User: The site on this target, a glycerophosphoryl diester phosphodiesterase, mixes acidic and basic side chains with exposed aromatic rings. How does a 68-residue minibinder cover the rings while accommodating the charges?

Target sequence: MTRIVSHRGANTFAPENTFAAADIALGQGADYIELDVRESADGVLYVIHDETLDRTTNGTGPIGHMLSSEVDALDAGSWFGEAFTGAVVPRLDTYLEHLRGRAGVYLELKYCDPAKVVALVRDLGMVRDTFYFSFSEDMRRDLQVIAPEFRKMITLDIAKSPSLVGAVHHASIIEITVEQMRRPGIVAASRKAGLEIMVYYGGSDIDIHREIAAAGVDYINLDRPDLFDAARRDPDGAAA

Starting binder: DPVEALLRAFAANDLDDAVEERLSEQFRRMPHADQKQILAELRRQYDAGELSEAQKDLFRILEHEHEH

Co-folded model of the target and the binder:
Amino acid sequence: MTRIVSHRGANTFAPENTFAAADIALGQGADYIELDVRESADGVLYVIHDETLDRTTNGTGPIGHMLSSEVDALDAGSWFGEAFTGAVVPRLDTYLEHLRGRAGVYLELKYCDPAKVVALVRDLGMVRDTFYFSFSEDMRRDLQVIAPEFRKMITLDIAKSPSLVGAVHHASIIEITVEQMRRPGIVAASRKAGLEIMVYYGGSDIDIHREIAAAGVDYINLDRPDLFDAARRDPDGAAA
Amino acid sequence: DPVEALLRAFAANDLDDAVEERLSEQFRRMPHADQKQILAELRRQYDAGELSEAQKDLFRILEHEHEH
């Protein structure tokens, strides 16, 4: 059964990368919460996507130039809607504690000290409940040195071939797009390489959600947990 | 102008894996609005048939990183 990975939580129903977005995603049947990790000037790990605070908070400028006391005071919800005024930029430790025993976590490392992340995850006993990716080659390399036993994902675009995912990139999960999923041989080669397959789809086309569900991949990384859940409960579209 | 600098490097460079990673790192450090501006121009070039196969590959990586 395909596991639902909720991209930044239920980001169409609540502000992305917040506790509310995570809780709504769990209620919509998410198996994993995806989150983005960054670090403040004084070394505290936060859950936020952008390098800067401007889009998703009432703050401005790079989070890496902010003290944790300043980041903790921000409103990360009102940009999305008045009902979410006062939502915080979560600290990674409290966010992981909130999810522990409730969901798996896909941690995308944007810019942070990976040793801090590894230590935290080990301390919380969440190694088996987590997997990791970074677009930064240096970050992927550092994580592999520090925590070779942690489960890693890589995209097909970066790995260039399913056969390189394990051998070159030390990952056990390959992420592909819908177009790559449709490409002859990609799914088969990924399974032959012993990989779990994740399909990334942030769209709202219910027929595409049905197509992904029918493919029987291991994960879907998505913005709409509700639509994927609906798609697999009505695979032929008869309830439309 | 960091948007123009990245677009110029994208157009001028022989895009091997090392160059691809370097341009990806530059893009990654940019504000979200600047990333949107770059992707809009690269989308225009893609739709106009102006990108080589290597440039299409890098465009997909940058677009994926921005969305992801």

Advisor: The structures here are computed, and every gain or loss in binding is a prediction rather than a measurement.

In binder helix 2, Glu20 forms a salt bridge with target Lys160, while Glu21 and Arg28 hydrogen-bond to the backbones of target Glu137 and Phe135. Binder His32, in helix 3, rests against target Asp50 and Arg55. Helix 4 and the terminal His68 reach target His7, Arg8, Phe135 and Tyr200, among others. Each mutant is compared with the parent, the best design so far.

User: What does Glu65→Arg/Glu67→Gln/His68→Phe do to the binder?

Advisor: It is expected to be a much weaker binder, and no reliable bound arrangement emerges. In the parent, His68 hydrogen-bonds to target Glu108 and Glu175, which a phenylalanine side chain cannot do. That may matter, but the C-terminal end also loses two acids and gains a base, so no single mutation can be blamed.

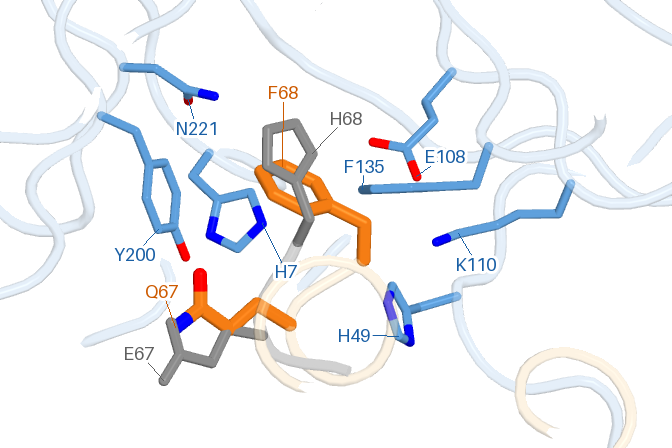
His68→Phe and Glu67→Gln overlaid on the parent's pose near target His7, Glu108, Phe135 and Tyr200, with old side chains gray, new ones orange and target residues blue. Each close-up shows one of several predicted models, with close polar atoms joined by dashes; the text goes by what most predictions agree on, which may be fewer bonds.

User: What about Glu65→Tyr?

Advisor: The predicted effect is neutral, and the parent stays. Glutamate at this helix 4 position lies against target Phe135. Tyrosine keeps that contact, reaches target Lys110 and hydrogen-bonds to target Arg38, yet the additions bring no evident benefit.

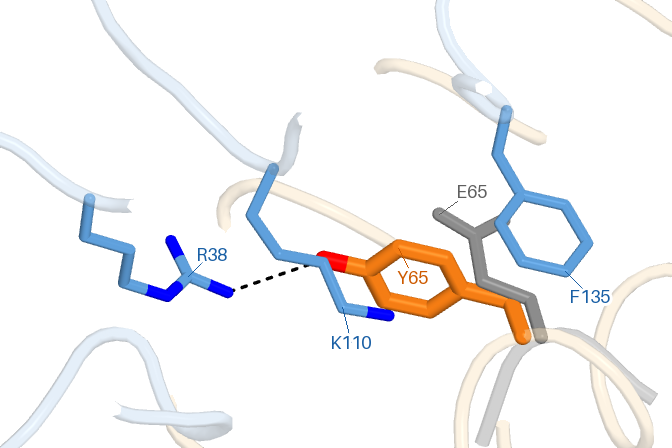
Glu65→Tyr with target Arg38, Lys110 and Phe135.

User: And His32→Asn/Glu65→Met/Glu67→Trp?

Advisor: This is a better predicted binder and becomes the parent. Trp67 keeps backbone hydrogen bonds to target His7 and Arg8, though not to Tyr200. It spreads across target His7, Tyr200, Gly202 and residues 221 to 223, and hydrogen-bonds to Asp223. Met65 sets an uncharged side chain against target Phe135, while Asn32 only grazes target Asp50 and Arg55.

Binder His64 and His68 gain contacts, but Glu21 and Arg28 lose their hydrogen bonds to the target backbone. More nonpolar burial could explain the gain, though the three mutations cannot be separated.

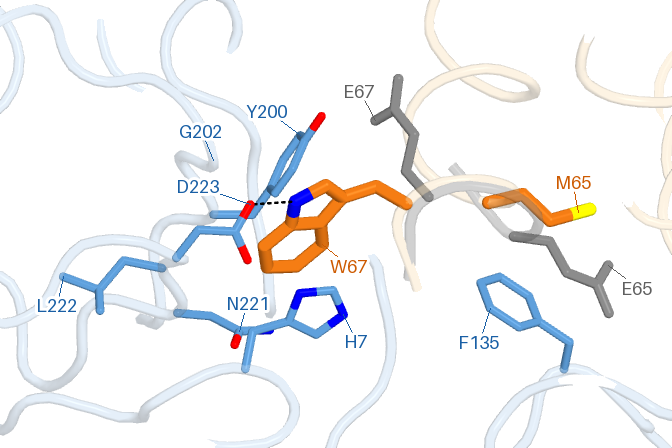
Glu67→Trp and Glu65→Met with target His7, Phe135, Tyr200 and Asp223.

User: How does Arg60→Lys/Met65→Ala/Trp67→Glu compare?

Advisor: It is predicted to boost binding and takes over as parent. The broad tryptophan contact disappears, and Glu67 again bonds through its backbone to target His7, Arg8 and Tyr200. Ala65 still reaches target Phe135, and Lys60 brushes target Asp157, where arginine had no lasting partner.

Binder Glu21 and Arg28 recover their hydrogen bonds, while His64 and His68 give up some contacts. Reseating helix 2 may be worth more than the tryptophan's surface, but that inference applies to the set as a whole.

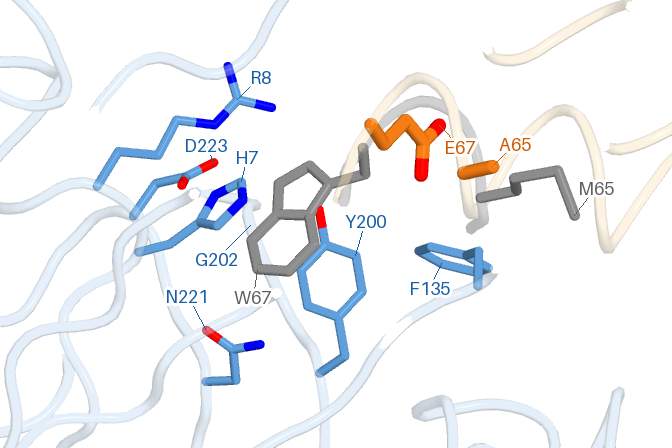
Trp67→Glu and Met65→Ala with target His7, Arg8, Phe135 and Tyr200.

User: What happens with Arg29→Pro/Asn32→Leu/Glu67→Arg?

Advisor: The predicted effect is strongly negative, with no dependable placement on the target. In the parent, Arg29 forms a salt bridge with target Glu51 and leans on target Tyr111. Proline cannot form that bridge and tends to disrupt a helix. Leu32 replaces a polar neighbor of target Arg55, and Arg67 reverses a charge near target Arg8. Any of these could contribute.

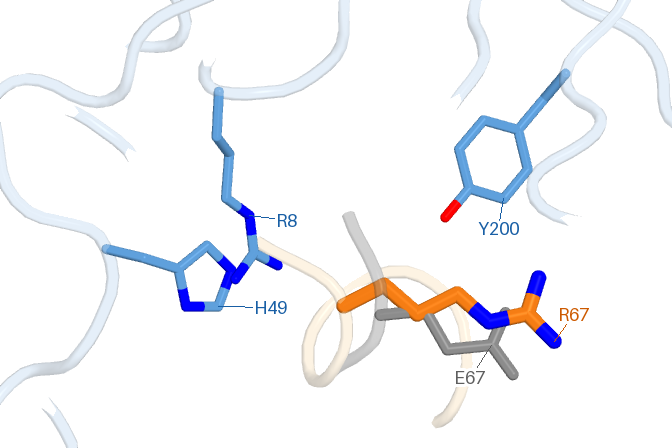
Glu67→Arg overlaid on the parent's pose near target Arg8, His49 and Tyr200.

User: What does Arg28→Lys do?

Advisor: It is predicted to diminish binding sharply. Lysine keeps the charge and the hydrogen bond to the backbone of target Phe135, but no longer lies against Phe135 and Ser136. Binder Glu21 also loses its hold on target Glu137, and small gains at binder Asn32 and His68 do not compensate. Arginine's flat guanidinium group probably supplies a fit that lysine's compact tip cannot.

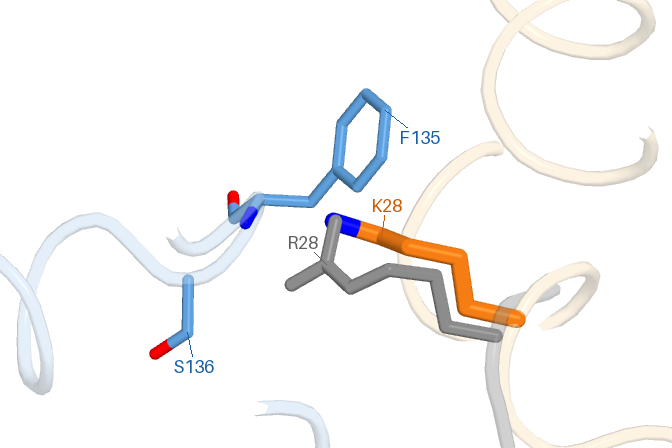
Arg28→Lys with target Phe135 and Ser136.

User: And Ala65→Pro?

Advisor: This is a far poorer predicted binder, and its position on the target is uncertain. Alanine suits a helix and sits against target Phe135. Proline lacks the backbone NH needed for helical hydrogen bonding, so it may distort the end of helix 4 and misplace binder residues 67 and 68.

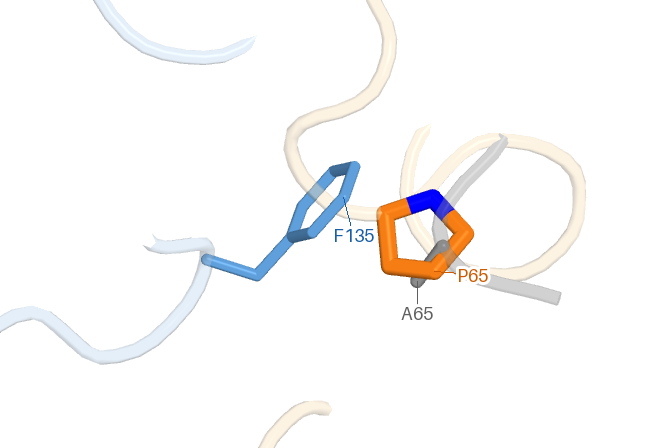
Ala65→Pro overlaid on the parent's pose beside target Phe135.

User: How does Glu21→Tyr/Met30→Lys/His68→Lys fare?

Advisor: It is expected to be a much weaker binder, and no convincing complex is predicted. The parent's Glu21 bonds to the backbone of target Glu137 despite their like charges, and its Met30 only skims target Glu51. His68 fits among target Tyr106, Phe135 and Tyr200 while bonding to Glu108 and Glu175. Lysine could pair with those acids but has no ring to set against the aromatics. Which mutation does the damage is unresolved.

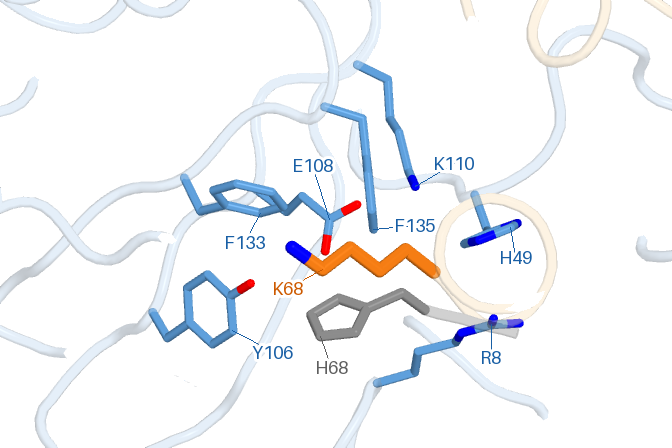
His68→Lys overlaid on the parent's pose near target Tyr106, Glu108 and Phe135.

User: What about Met30→Trp alone?

Advisor: The predicted effect is negative, and large. Both side chains make only glancing contact with target Glu51, so the contacts do not explain it. A bulky ring might disturb the binder's loop between helices 2 and 3, but that is conjecture.

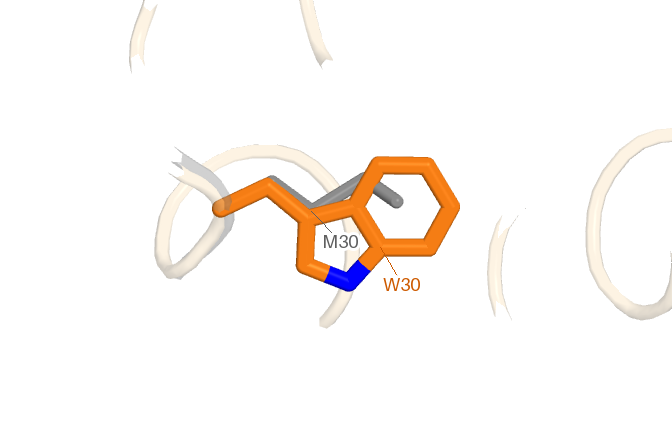
Met30→Trp, with no target residue close enough to be drawn.

User: And Arg28→Gln?

Advisor: It is predicted to diminish binding greatly. Glutamine still touches target Phe135 but loses the hydrogen bond to its backbone and the contact with Ser136. Binder Glu25 picks up a bond to target Ser136, while binder Arg29 loses its salt bridge with target Glu51. Taken with the lysine result, this suggests that neither charge nor polarity alone replaces arginine's reach and shape.

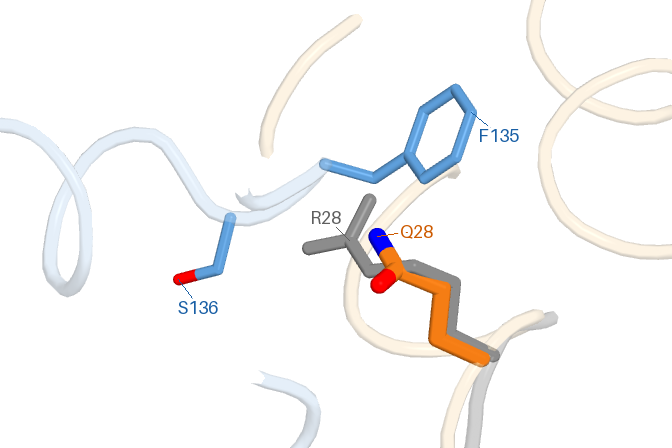
Arg28→Gln with target Phe135 and Ser136.

User: What does Ala65→Tyr do?

Advisor: It gives a poorer predicted binder. As before, tyrosine adds a hydrogen bond to target Arg38 and contact with Lys110 while keeping Phe135, but binder Arg29 now sits less closely against target Glu51. Tyrosine matched glutamate earlier and falls short of alanine here, so a small side chain may let the binder seat better.

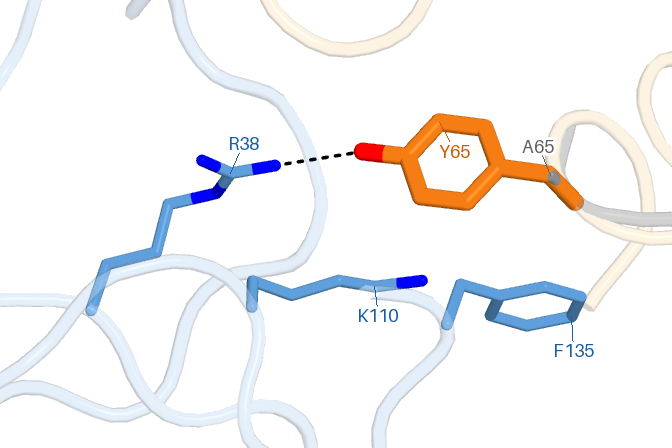
Ala65→Tyr with target Arg38, Lys110 and Phe135.

User: How about His64→Met?

Advisor: This is expected to be a stronger binder, and it is the new parent. Histidine at this helix 4 position touches target Phe135, Thr155 and Tyr200 and hydrogen-bonds to Glu175. Methionine keeps only the two aromatic contacts. Binder His68 gains a backbone hydrogen bond to target His49, while losing target Tyr106 and Glu108.

A flexible, nonpolar side chain plausibly fits the two rings better and is easier to strip of water. As the only mutation, it can take the credit.

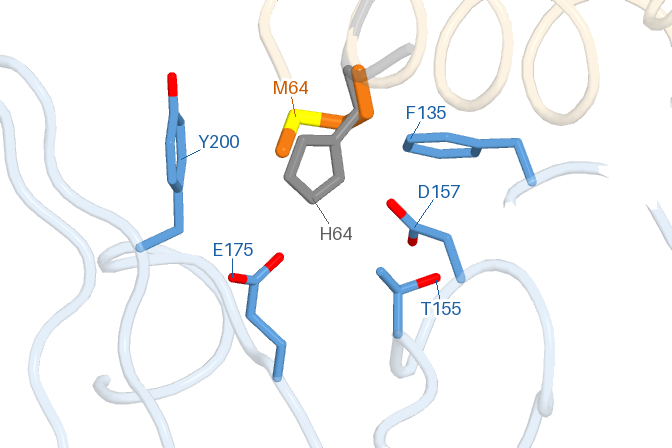
His64→Met with target Phe135, Thr155, Glu175 and Tyr200.

User: What comes of Arg28→Lys/Arg29→Lys/Glu67→Arg?

Advisor: The predicted effect is strongly negative, and the binder finds no well-defined position. The mutant replaces both the arginine against target Phe135 and Ser136 and the one against target Glu51 and Tyr111, and it reverses the charge near target Arg8. Arg28→Lys was already costly alone, so this says little about the other two mutations.

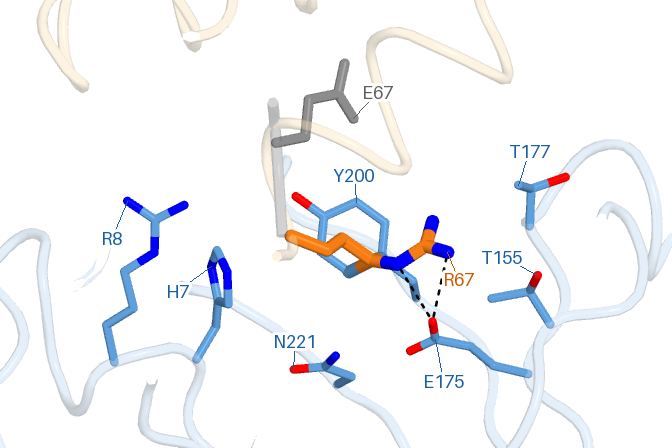
Glu67→Arg with target His7, Arg8, Glu175 and Tyr200.

User: And Glu21→Trp/Glu25→Lys/Glu67→Ala?

Advisor: This is a much poorer predicted binder, and it docks differently. Trp21 lies against target Asp157 and Lys160 instead of Glu137. Binder Arg28 trades its bond to target Phe135 for a salt bridge with Asp157, and binder Arg29 leaves target Tyr111. New bonds from binder Glu20 and Ser24 do not make up for this.

Position 25 has no persistent partner before or after, and Ala67 keeps the backbone bonds to target His7 and Arg8 while touching Tyr200. That points toward displacement of helix 2, without isolating a mutation.

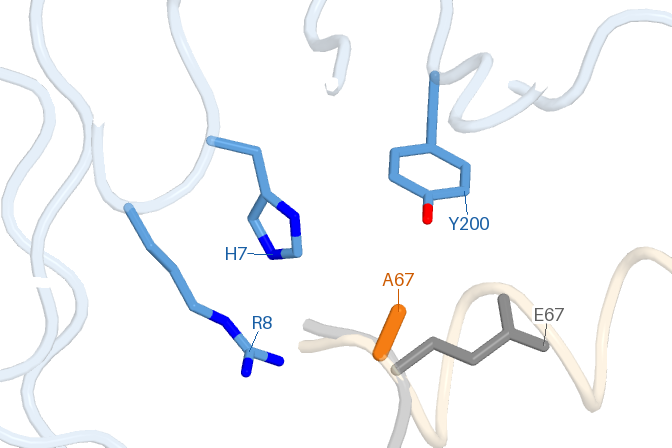
Glu67→Ala with target His7, Arg8 and Tyr200.

User: What about Glu25→Ile/Arg28→Asn/Arg29→Ser?

Advisor: It is expected to be a far weaker binder. Asn28 leaves target Phe135 and Ser136 and only brushes Arg38 and Glu51. Ser29 loses the salt bridge with target Glu51 and the contact with Tyr111, and Ile25 finds no regular partner. Binder Glu21 also lets go of target Glu137. The short side chains probably cannot span the gap that the arginines bridged.

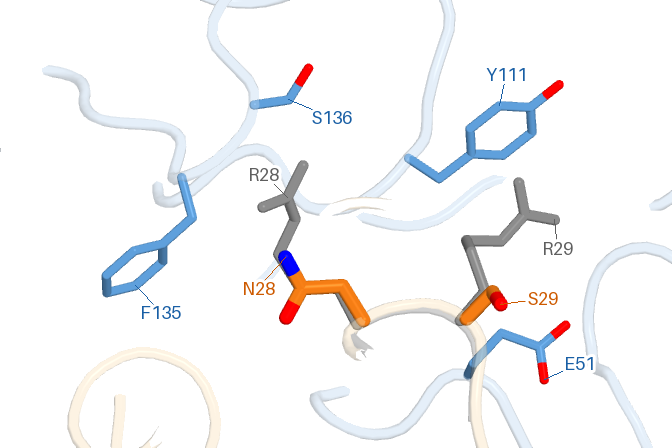
Arg28→Asn and Arg29→Ser with target Glu51, Tyr111, Phe135 and Ser136.

User: How does Arg28→Lys behave with Met64 in place?

Advisor: Again it is predicted to diminish binding severely, this time with no trustworthy bound structure. Met64 apparently cannot offset the loss of arginine's fit against target Phe135 and Ser136.

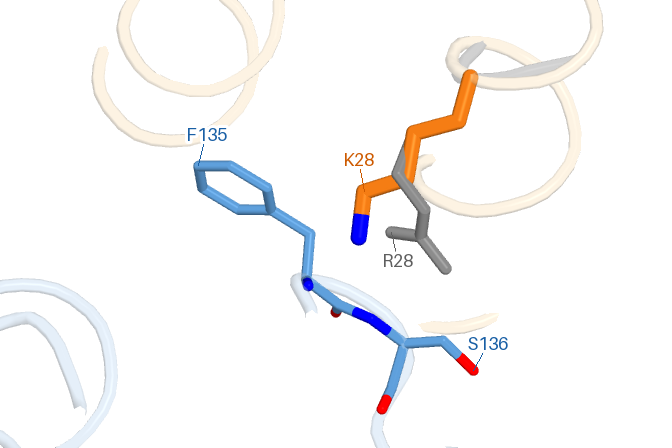
Arg28→Lys overlaid on the parent's pose beside target Phe135 and Ser136.

User: And Asn32→His/Met64→Trp/Ala65→Ile?

Advisor: The predicted effect is heavily negative. The binder moves, and Trp64 lands against target Asp54 and Arg55, abandoning Phe135 and Tyr200. His32 and Ile65 lose their predecessors' contacts with target Arg55 and Phe135, respectively, and binder Glu21 and Arg28 lose their hydrogen bonds to the target backbone. Added bulk at 64 and 65 may not fit beside Phe135, though neither change is tested alone.

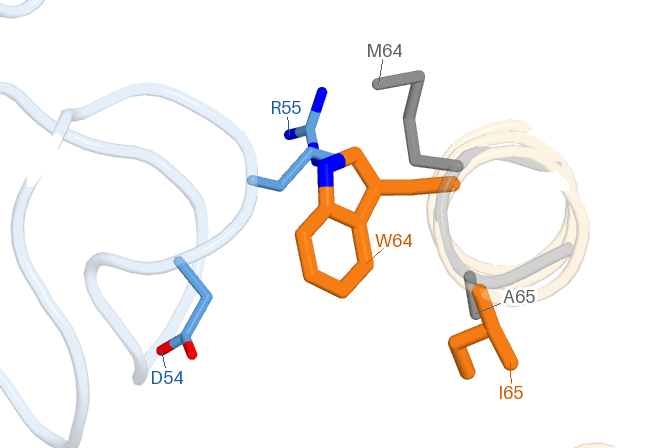
Met64→Trp and Ala65→Ile, with the parent overlaid on the new pose, near target Asp54 and Arg55.

User: What does Ala65→Glu do?

Advisor: Restoring the starting residue gives a poorer predicted binder. Both side chains touch target Phe135, so the contacts alone do not show why. Alanine may benefit from its small size and helix preference, and it avoids holding a charge against the ring.

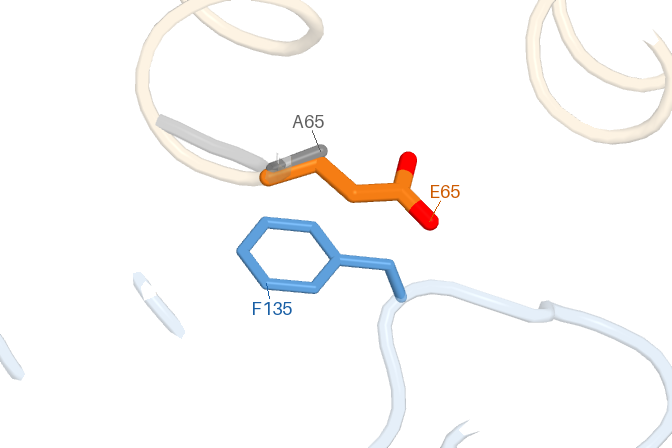
Ala65→Glu with target Phe135.

User: Which design comes out best, and what does this target want?

Advisor: The best carries His32→Asn/Arg60→Lys/His64→Met/Glu65→Ala. It is expected to be a much stronger binder than the start, and its interface is predicted with confidence.

Final binder: DPVEALLRAFAANDLDDAVEERLSEQFRRMPNADQKQILAELRRQYDAGELSEAQKDLFKILEMAHEH

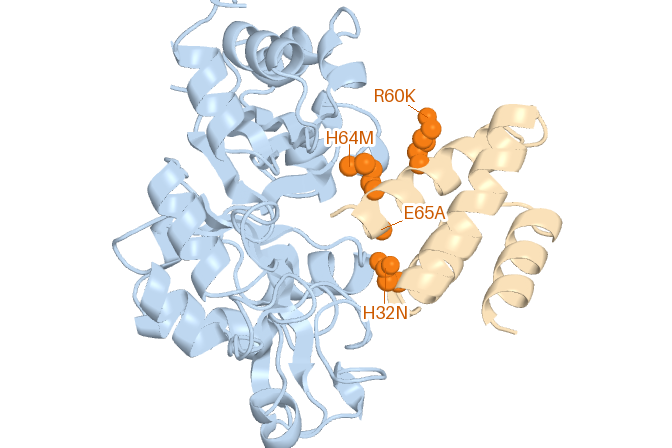
The whole final complex, with the target pale blue, the binder pale orange and side chains that differ from the start as orange spheres.

The predictions favor surrounding target Phe135 with three binder residues: arginine at 28, which bonds to its backbone, flexible nonpolar methionine at 64, which also meets target Tyr200, and small alanine at 65. These preferences have the support of single mutations, as does keeping Met30, for reasons that remain unclear.

With less direct evidence, they favor binder Glu21 at the backbone of target Glu137, Arg29 paired with target Glu51, and His68 reaching target Glu175 and the nearby rings. Position 67 holds target His7 and Arg8 through its backbone, and the best design keeps glutamate there. The separate contributions of Asn32 and Lys60 are unknown.

They disfavor lysine or glutamine at 28, tryptophan at 30, and proline, tyrosine or glutamate in place of Ala65. Combinations with arginine at 67, or that move helix 2 off its partners, also fare poorly, and extra contacts alone are no assurance of better predicted binding.